Student: The target is a chorismate--pyruvate lyase family protein from Motilimonas: MSPLSLTTYLQGAFPLGADASWQVHTQQPDLPVGLLDWLTDSGSLTARLIANSRDFHVHVIGQAFLCASEQEQQALALSPHYIATSEHLIREVLLCCDGAPWVYARTVIPVSTLTGEEQKLAQLGEQPLGATLFNSPNMTREDLVIAALPEDANIVAAVKAVSELPTVGLWGRRSLFHLANKPLLVHEIFLPSALAYRPNHQDKHSTGE

The starting minibinder is: RDEAEAQFIVLLRIIFRNFDEQLENILSNFRRQVAGGSADDREEHERIFNEALERLFRRFLARINRAYQFYLEQQQ

The two are predicted to dock like this:
């Protein structure tokens, strides 16, 4: 009765958070080739999701000015352009493909990044952030790390509560992006329905036979 | 009925964990700002801290209430 029930459920719990033991992929256990390919893809995740689905929708869990976690503030501080701040715009969404949630995404934007033309990031609504990022000529992405989500992570508990699919071993990635030399963090957690977990899947970035 | 109750309990656990995590973030941020600031900045930091706490408590109570209403709606 539906993918919208997870969205409504998560909206009641916003913010969920995405803290994990983030590490470069070479410091993580060996993963299935398909999953690792999705986790380390240097291209637009949004574009890849669209290419591999008939319907793509963004559902907003929540957006508010909140204190970022200590881990997130330390990650932002890796940028030489980071200006320490007491508040960050926190945006959490589901990226849904063919009526199922494939990705939980959490974006952390320091208020100092929300200046100039980048103020539009606070007004995305249900537009995908990835399209905005990868269409910007001054965008860079650095410090790509991956992790398994802890078993007690809020997103894991929520998915367990409304889904019968396995949730053990959910994997995600985190990137430090810059727009006009101003930093932001993006987390993308692959949920159980995601194509990344399917053995022998065919996607449009590969020509399986 | 049992599925709705189980989902309600999980949602409550998430809401309580979120409250705890957000409270710790607010406390950590306040300690950092006070340690790095002068006396002239202390009143401003205290105001920001109190406002963040107030918003946290208000959001927490509203979410508990909404979760319970959601549970009642599932009882049909």
């Amino acid at each position: 009765m539906s993918p919208l029930s997870l969205t409504t459920y998560l909206q009641g719990a916003f913010p969920l958070g995405a803290d994990a033991s983030w590490q470069v992929h070479t410091q993580q256990p060996d993963l299935p080739v398909g999953l690792l390919d999705w986790l380390t893809d240097s291209g637009s995740l949004t574009a890849r999701l669209i290419a591999n689905s008939r319907d793509f929708h963004v559902h907003v869990i929540g957006q508010a000015f909140l204190c970022a976690s200590e881990q997130e503030q330390q990650a932002l501080a890796l940028s030489p352009h980071y200006i320490a701040t007491s508040e960050h715009l926190i945006r959490e969404v589901l990226l849904c493909c063919d009526g199922a949630p494939w990705v939980y995404a959490r974006t952390v934007i320091p208020v100092s990044t929300l200046t100039g033309e980048e103020q539009k990031l606070a007004q995305l609504g249900e537009q995908p952030l990835g399209a905005t990022l990868f269409n910007s000529p001054n965008m860079t992405r650095e410090d790509l790390v991956i992790a398994a989500l802890p078993e007690d992570a809020n997103i894991v508990a929520a998915v367990k509560a409304v889904s019968e699919l396995p949730t053990v071993g959910l994997w995600g990635r985190r990137s430090l992006f810059h727009l006009a030399n101003k930093p932001l963090l993006v987390h993308e957690i692959f949920l159980p329905s995601a194509l990344a977990y399917r053995p022998n899947h065919q996607d449009k970035h590969s020509t399986g036979e | 009925r049992d599925e709705a109750e189980a989902q309600f309990i999980v949602l409550l656990r998430i809401i309580f964990r979120n409250f705890d995590e957000q409270l710790e973030n607010i406390l950590s941020n306040f300690r950092r700002q006070v340690a790095g600031g002068s006396a002239d900045d202390r009143e401003e930091h205290e105001r920001i801290f109190n406002e963040a706490l107030e918003r946290l408590f208000r959001r927490f109570l509203a979410r508990i209430n909404r979760a319970y209403q959601f549970y009642l709606e599932q009882q049909q």

How does it sit?

Tutor: The structures here are modeled, so every effect on binding is a prediction. The binder's first helix lays Val10, Leu11 and Ile14 against target helices around Tyr9, Ala13 and Ala157, while its Arg17 pairs with target Asp152. From its second helix, Arg55 pairs with target Glu87, and Arg63 hydrogen-bonds to the backbone of target Phe14.

Student: What happens if we change the binder's asparagine 18 to serine?

Tutor: The predicted effect is strongly positive. Both side chains hydrogen-bond to the backbone of target Pro15, but the shorter serine may let the helix settle better: binder Asn25 and Arg63 gain contacts with target Ser69 and Gly12, respectively. This variant becomes the current lead.

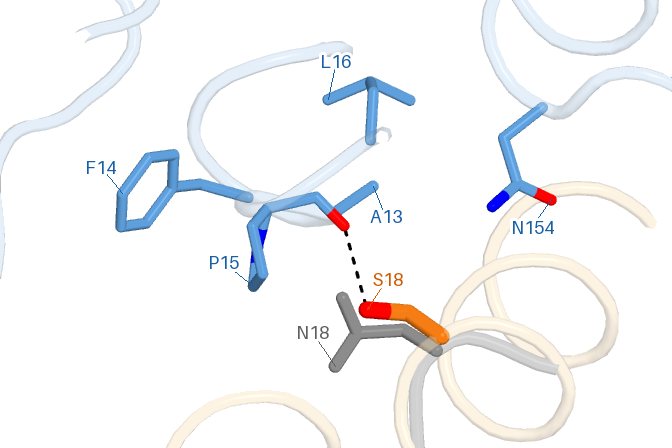
Asparagine 18 to serine near target Pro15, with the old side chain gray, the new one orange and target residues blue. Dashes in these pictures mark polar contacts in a single prediction; the text follows the consensus of the predictions, so the two can differ.

Student: And arginine 63 to aspartate?

Tutor: That is predicted to impair binding severely. Arginine touches target Gly12 and bonds to the Phe14 backbone; with aspartate, no reliable pose emerges. A short, negative side chain probably cannot supply that hydrogen bond.

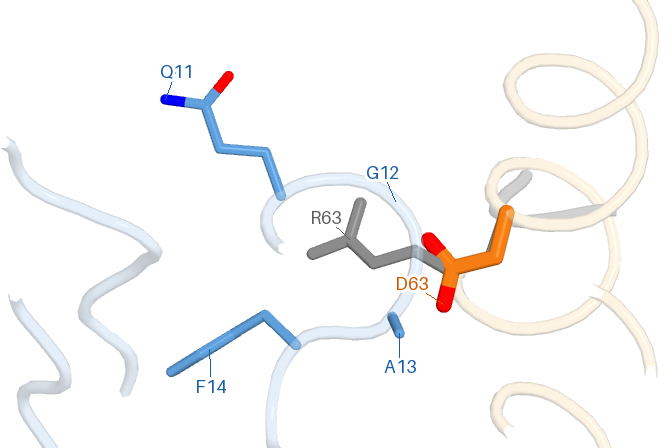
Arginine 63 to aspartate near target Gly12 and Phe14.

Student: Isoleucine 15 to leucine, with glutamate 21 to leucine?

Tutor: The pair is less likely to bind, by the model. Leu15 meets target Ala13, which isoleucine only grazes, but Leu21 cannot keep glutamate's hydrogen bond to target Asn154, and binder Ile14 leaves Ala13. Either mutation could be responsible.

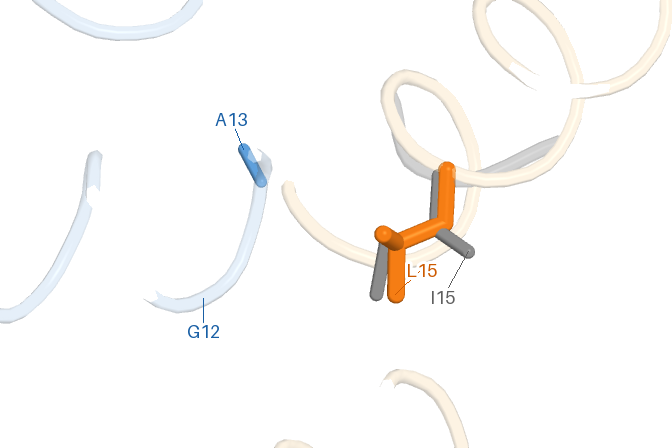
Isoleucine 15 to leucine beside target Gly12 and Ala13.

Student: What about glutamine 7 to tyrosine, with serine 18 to asparagine?

Tutor: The predicted effect is strongly negative. Tyr7 rests against target Met1 and Ala161 but gives up glutamine's hydrogen bond to the Ala161 backbone. Asn18 still bonds to target Pro15, yet it undoes the earlier gain, so tyrosine cannot take all the blame.

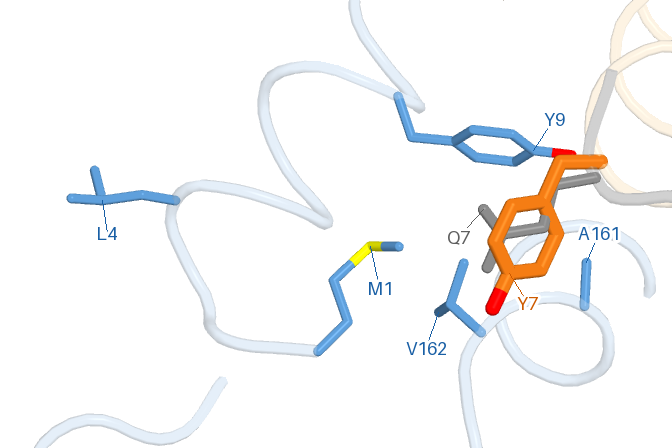
Glutamine 7 to tyrosine near target Met1, Tyr9 and Ala161.

Student: Arginine 55 to methionine, plus phenylalanine 70 to aspartate?

Tutor: These are predicted to diminish binding greatly, and the pose becomes uncertain. Methionine cannot form arginine's salt bridge with target Glu87, while aspartate puts a charge where a ring lay against target Thr8.

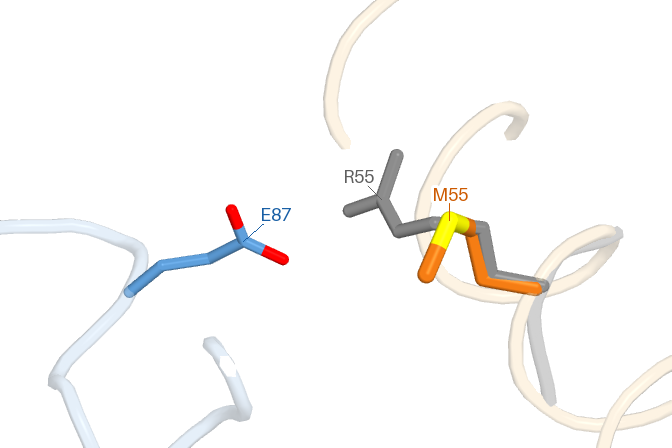
Arginine 55 to methionine near target Glu87, overlaid on the earlier pose.

Student: Glutamine 22 to tryptophan, and arginine 32 to asparagine?

Tutor: The variant is predicted to impair binding. Trp22 keeps glutamine's contact with target Pro15, but the short, neutral Asn32 loses both a salt bridge to target Glu70 and a hydrogen bond to Gln73. The binder shifts, and its Ile14 leaves target Ala157 and Ala158.

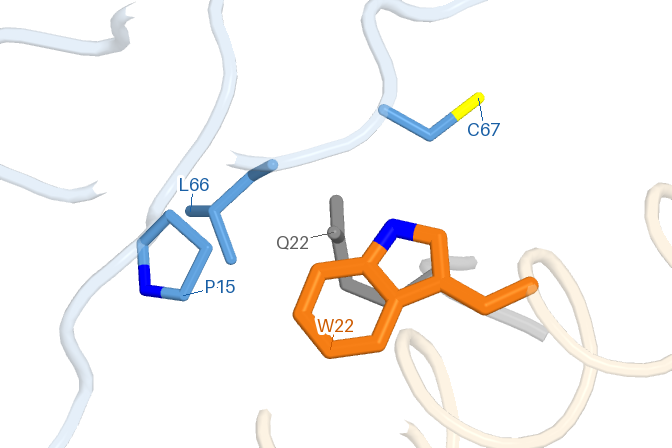
Glutamine 22 to tryptophan near target Pro15, Leu66 and Cys67.

Student: How about isoleucine 14 to tyrosine, with arginine 17 to methionine?

Tutor: By the model, this is far less likely to bind, with no dependable pose. Ile14 nestles among target Ala13, Asn154, Ala157 and Ala158, where tyrosine may be too bulky. Methionine also removes the charge that pairs with target Asp152.

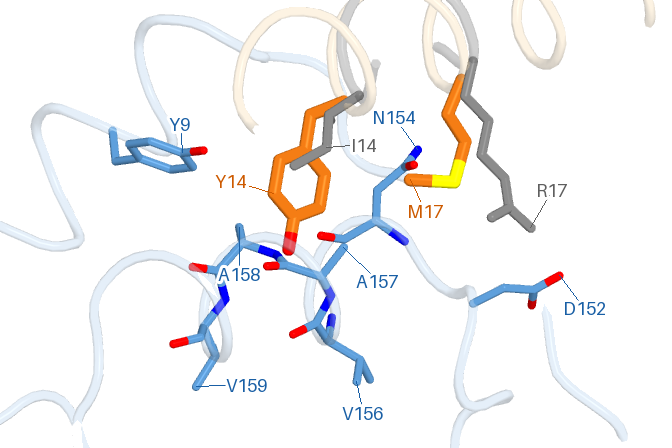
Isoleucine 14 to tyrosine and arginine 17 to methionine near target Asp152 and Ala157, overlaid on the earlier pose.

Student: Arginine 59 to tyrosine alone?

Tutor: Its predicted effect is negative. Arginine only skims target Phe14, Pro15 and Leu66, whereas tyrosine lies against Ala64, and binder Leu11 and Gln22 gain contacts too. Those contacts don't explain the decline.

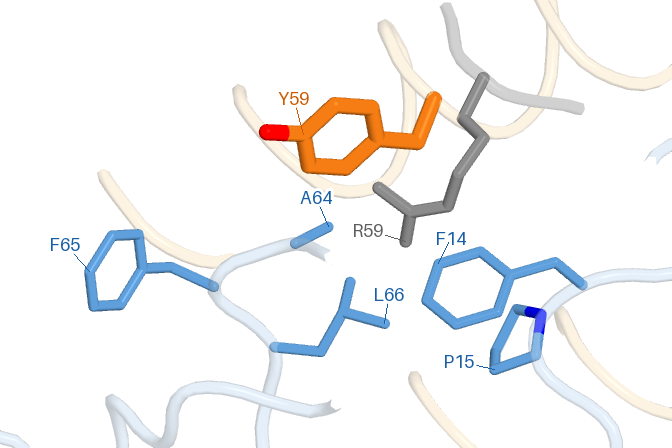
Arginine 59 to tyrosine near target Pro15, Ala64 and Leu66.

Student: Glutamine 22 to methionine, with glutamine 74 to isoleucine?

Tutor: Together they are predicted to diminish binding sharply. Met22 extends its contact from target Pro15 to Leu66 and Cys67, while Ile74 loses glutamine's contact with target Met1 and Leu4. Their separate effects are unclear.

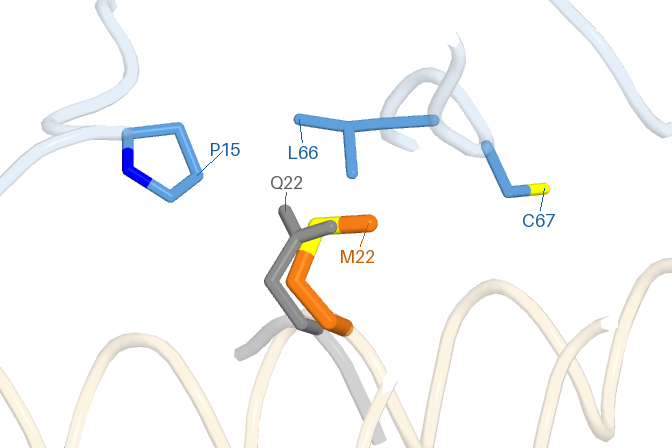
Glutamine 22 to methionine beside target Pro15, Leu66 and Cys67.

Student: What does serine 18 to glutamine do?

Tutor: It is predicted to impair binding greatly. Glutamine touches target Pro15 but loses serine's hydrogen bond, and binder Ile14, Gln22 and Arg63 each lose a contact. Taken with asparagine, this suggests there is little room here.

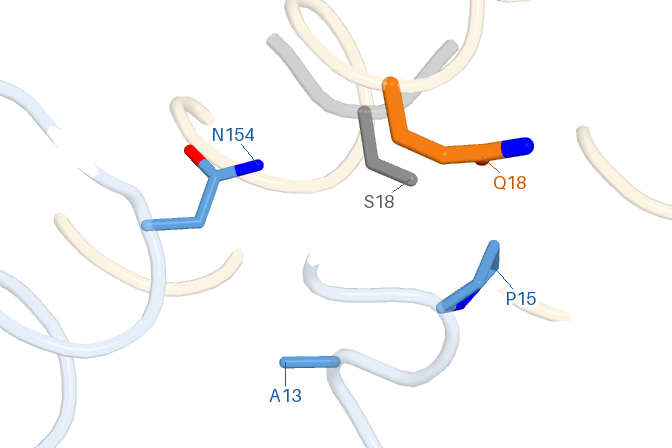
Serine 18 to glutamine near target Ala13, Pro15 and Asn154.

Student: And serine 18 to glycine, with glutamine 22 to isoleucine?

Tutor: The predicted effect is strongly negative. Ile22 still touches target Pro15, but glycine has no side chain to bond with it and may loosen the helix. Small size alone may not suffice, though the second mutation clouds that inference.

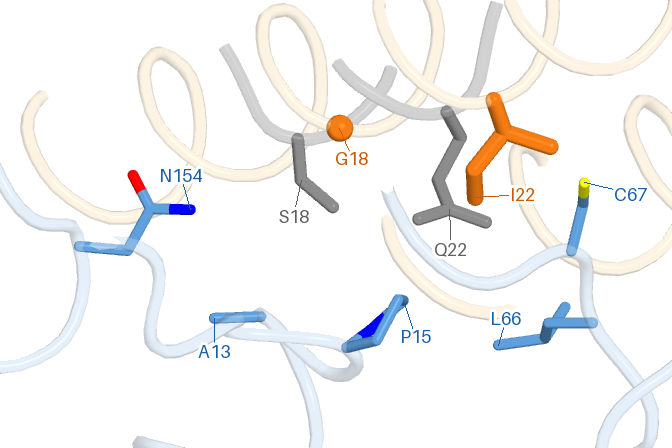
Serine 18 to glycine and glutamine 22 to isoleucine around target Pro15.

Student: Leucine 11 to valine, plus glutamate 21 to proline?

Tutor: That variant is much less likely to bind, by the model, and finds no convincing pose. Valine may fall short of leucine's contacts with target Tyr9 and Ala13. Proline removes the hydrogen bond to target Asn154 and tends to disrupt helices.

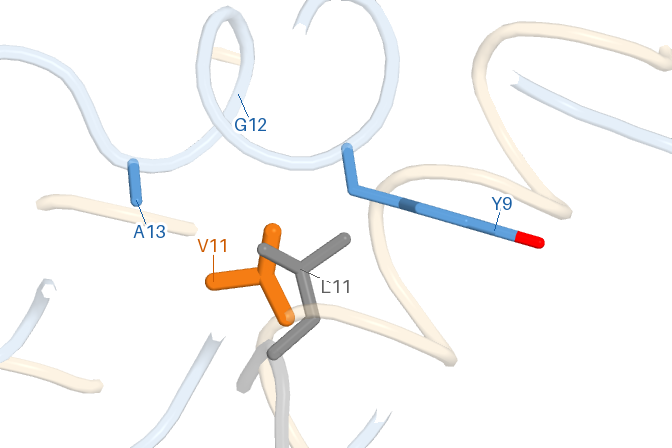
Leucine 11 to valine near target Tyr9 and Ala13.

Student: Isoleucine 26 to methionine, with arginine 63 to tryptophan?

Tutor: They are predicted to diminish binding substantially. Met26 only brushes target Cys67, which isoleucine sits against. Trp63 keeps the bond to the target's Phe14 backbone but trades contact with Gly12 for Phe14 and Pro15. Its bulk may be a strain.

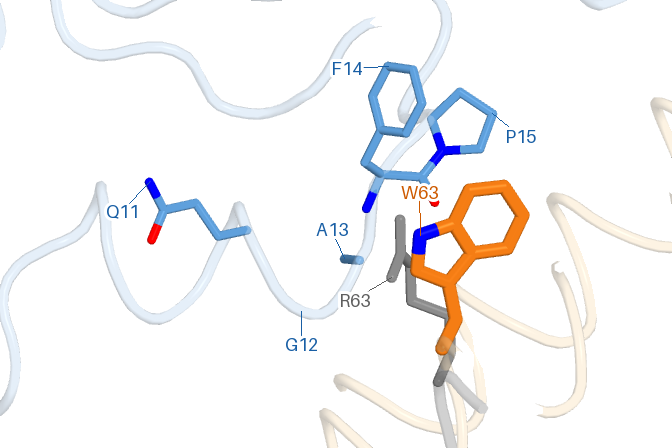
Arginine 63 to tryptophan near target Gly12, Phe14 and Pro15.

Student: Serine 28 to alanine, and alanine 52 to glutamine?

Tutor: The pair is predicted to boost binding. Ala28 exchanges a hydrogen bond to target Glu70 for simple packing, and alanine suits a helix. Gln52 reaches the backbone of target Ser86 with a hydrogen bond, where alanine had no lasting contact. Either may help, and both enter the current lead.

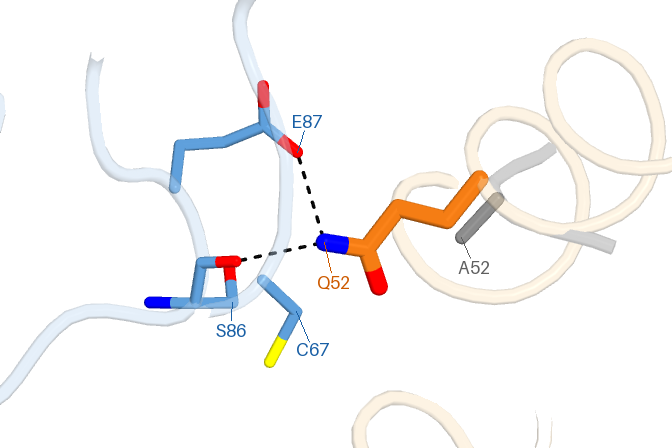
Alanine 52 to glutamine near target Ser86 and Glu87.

Student: Arginine 1 to methionine, with arginine 55 to lysine?

Tutor: The predicted effect is about neutral. Position 1 stays off the target either way. Lys55 keeps a positive charge but only grazes target Glu87, so that salt bridge may be dispensable. The current lead stays.

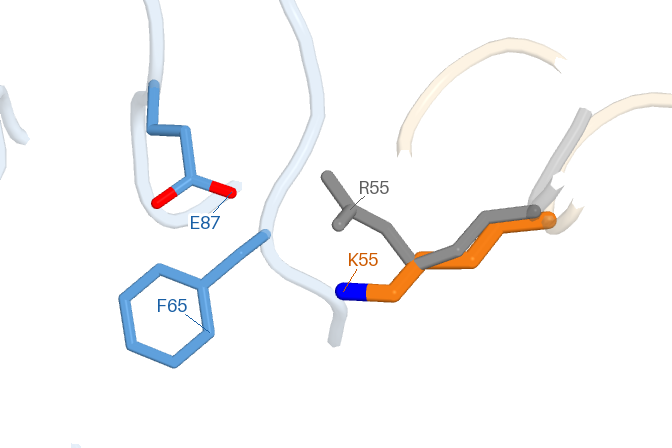
Arginine 55 to lysine near target Phe65 and Glu87.

Student: Arginine 63 to glutamine, plus phenylalanine 70 to threonine?

Tutor: This is predicted to improve binding. Gln63 keeps the contact with target Gly12 and the bond to the Phe14 backbone, and adds Ala13, suggesting that a neutral donor suffices. Thr70 gives up the ring's contacts with target Leu4 and Thr8. Binder Ile15 now meets target Ala13, and binder Asn29 bonds to target Ser86. Neither mutation is isolated, and both join the current lead.

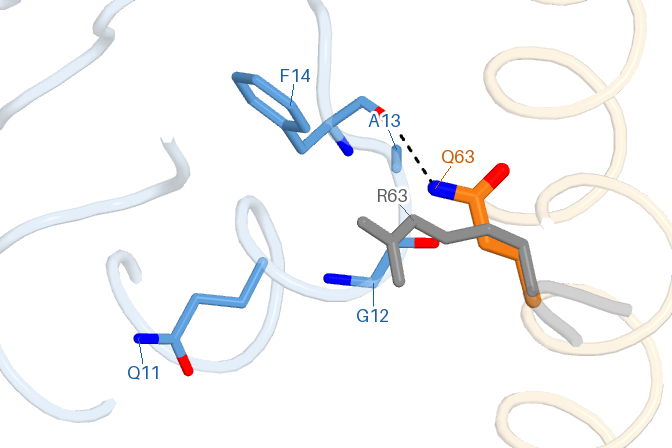
Arginine 63 to glutamine near target Gly12, Ala13 and Phe14.

Student: And phenylalanine 19 to tyrosine?

Tutor: Predicted binding is essentially unchanged. Neither ring makes lasting contact with the target, so the added hydroxyl probably has little to do there. The current lead keeps phenylalanine.

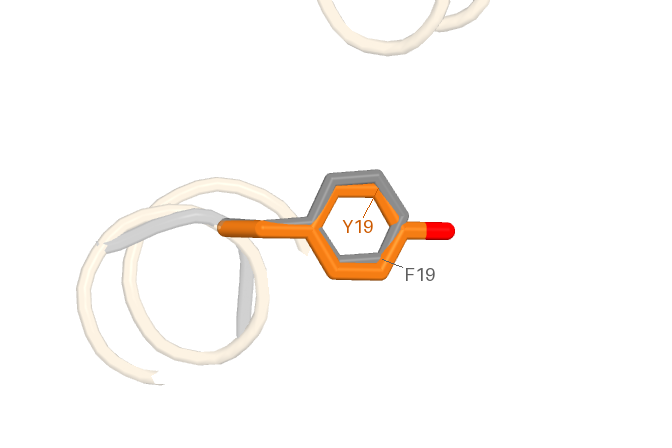
Phenylalanine 19 to tyrosine, with no target residue close enough to draw.

Student: Which design comes out best overall?

Tutor: The current lead, carrying Ser18, Ala28, Gln52, Gln63 and Thr70. Its modeled interface is confident, and by the model it is far more likely to bind than the start: RDEAEAQFIVLLRIIFRSFDEQLENILANFRRQVAGGSADDREEHERIFNEQLERLFRRFLAQINRAYQTYLEQQQ

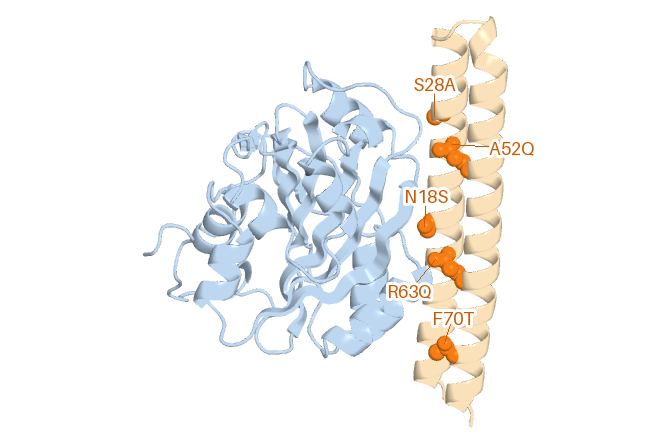
The final complex, with the target pale blue, the binder pale orange and side chains that differ from the start as orange spheres.

Student: So what does this target want from a binder?

Tutor: The predictions favor aliphatic side chains at binder positions 10, 11, 14 and 15, against target Tyr9 and its alanine-rich helical surface. They also favor hydrogen bonds to the target's backbone: Gln7 to Ala161, Gln52 to Ser86, Gln63 to Phe14 and, most clearly, the small Ser18 to Pro15. Around these, the favored design keeps binder Arg17, Arg32 and Arg55 facing target Asp152, Glu70 and Glu87, and binder Glu21 bonded to target Asn154.

The predictions argue against larger amides at binder position 18, aspartate at 63 and tyrosine at 59. With less certainty, since the mutations come in pairs, they discourage bulky rings at 14 and 63, proline within the first helix, and trading polar contacts for nonpolar ones.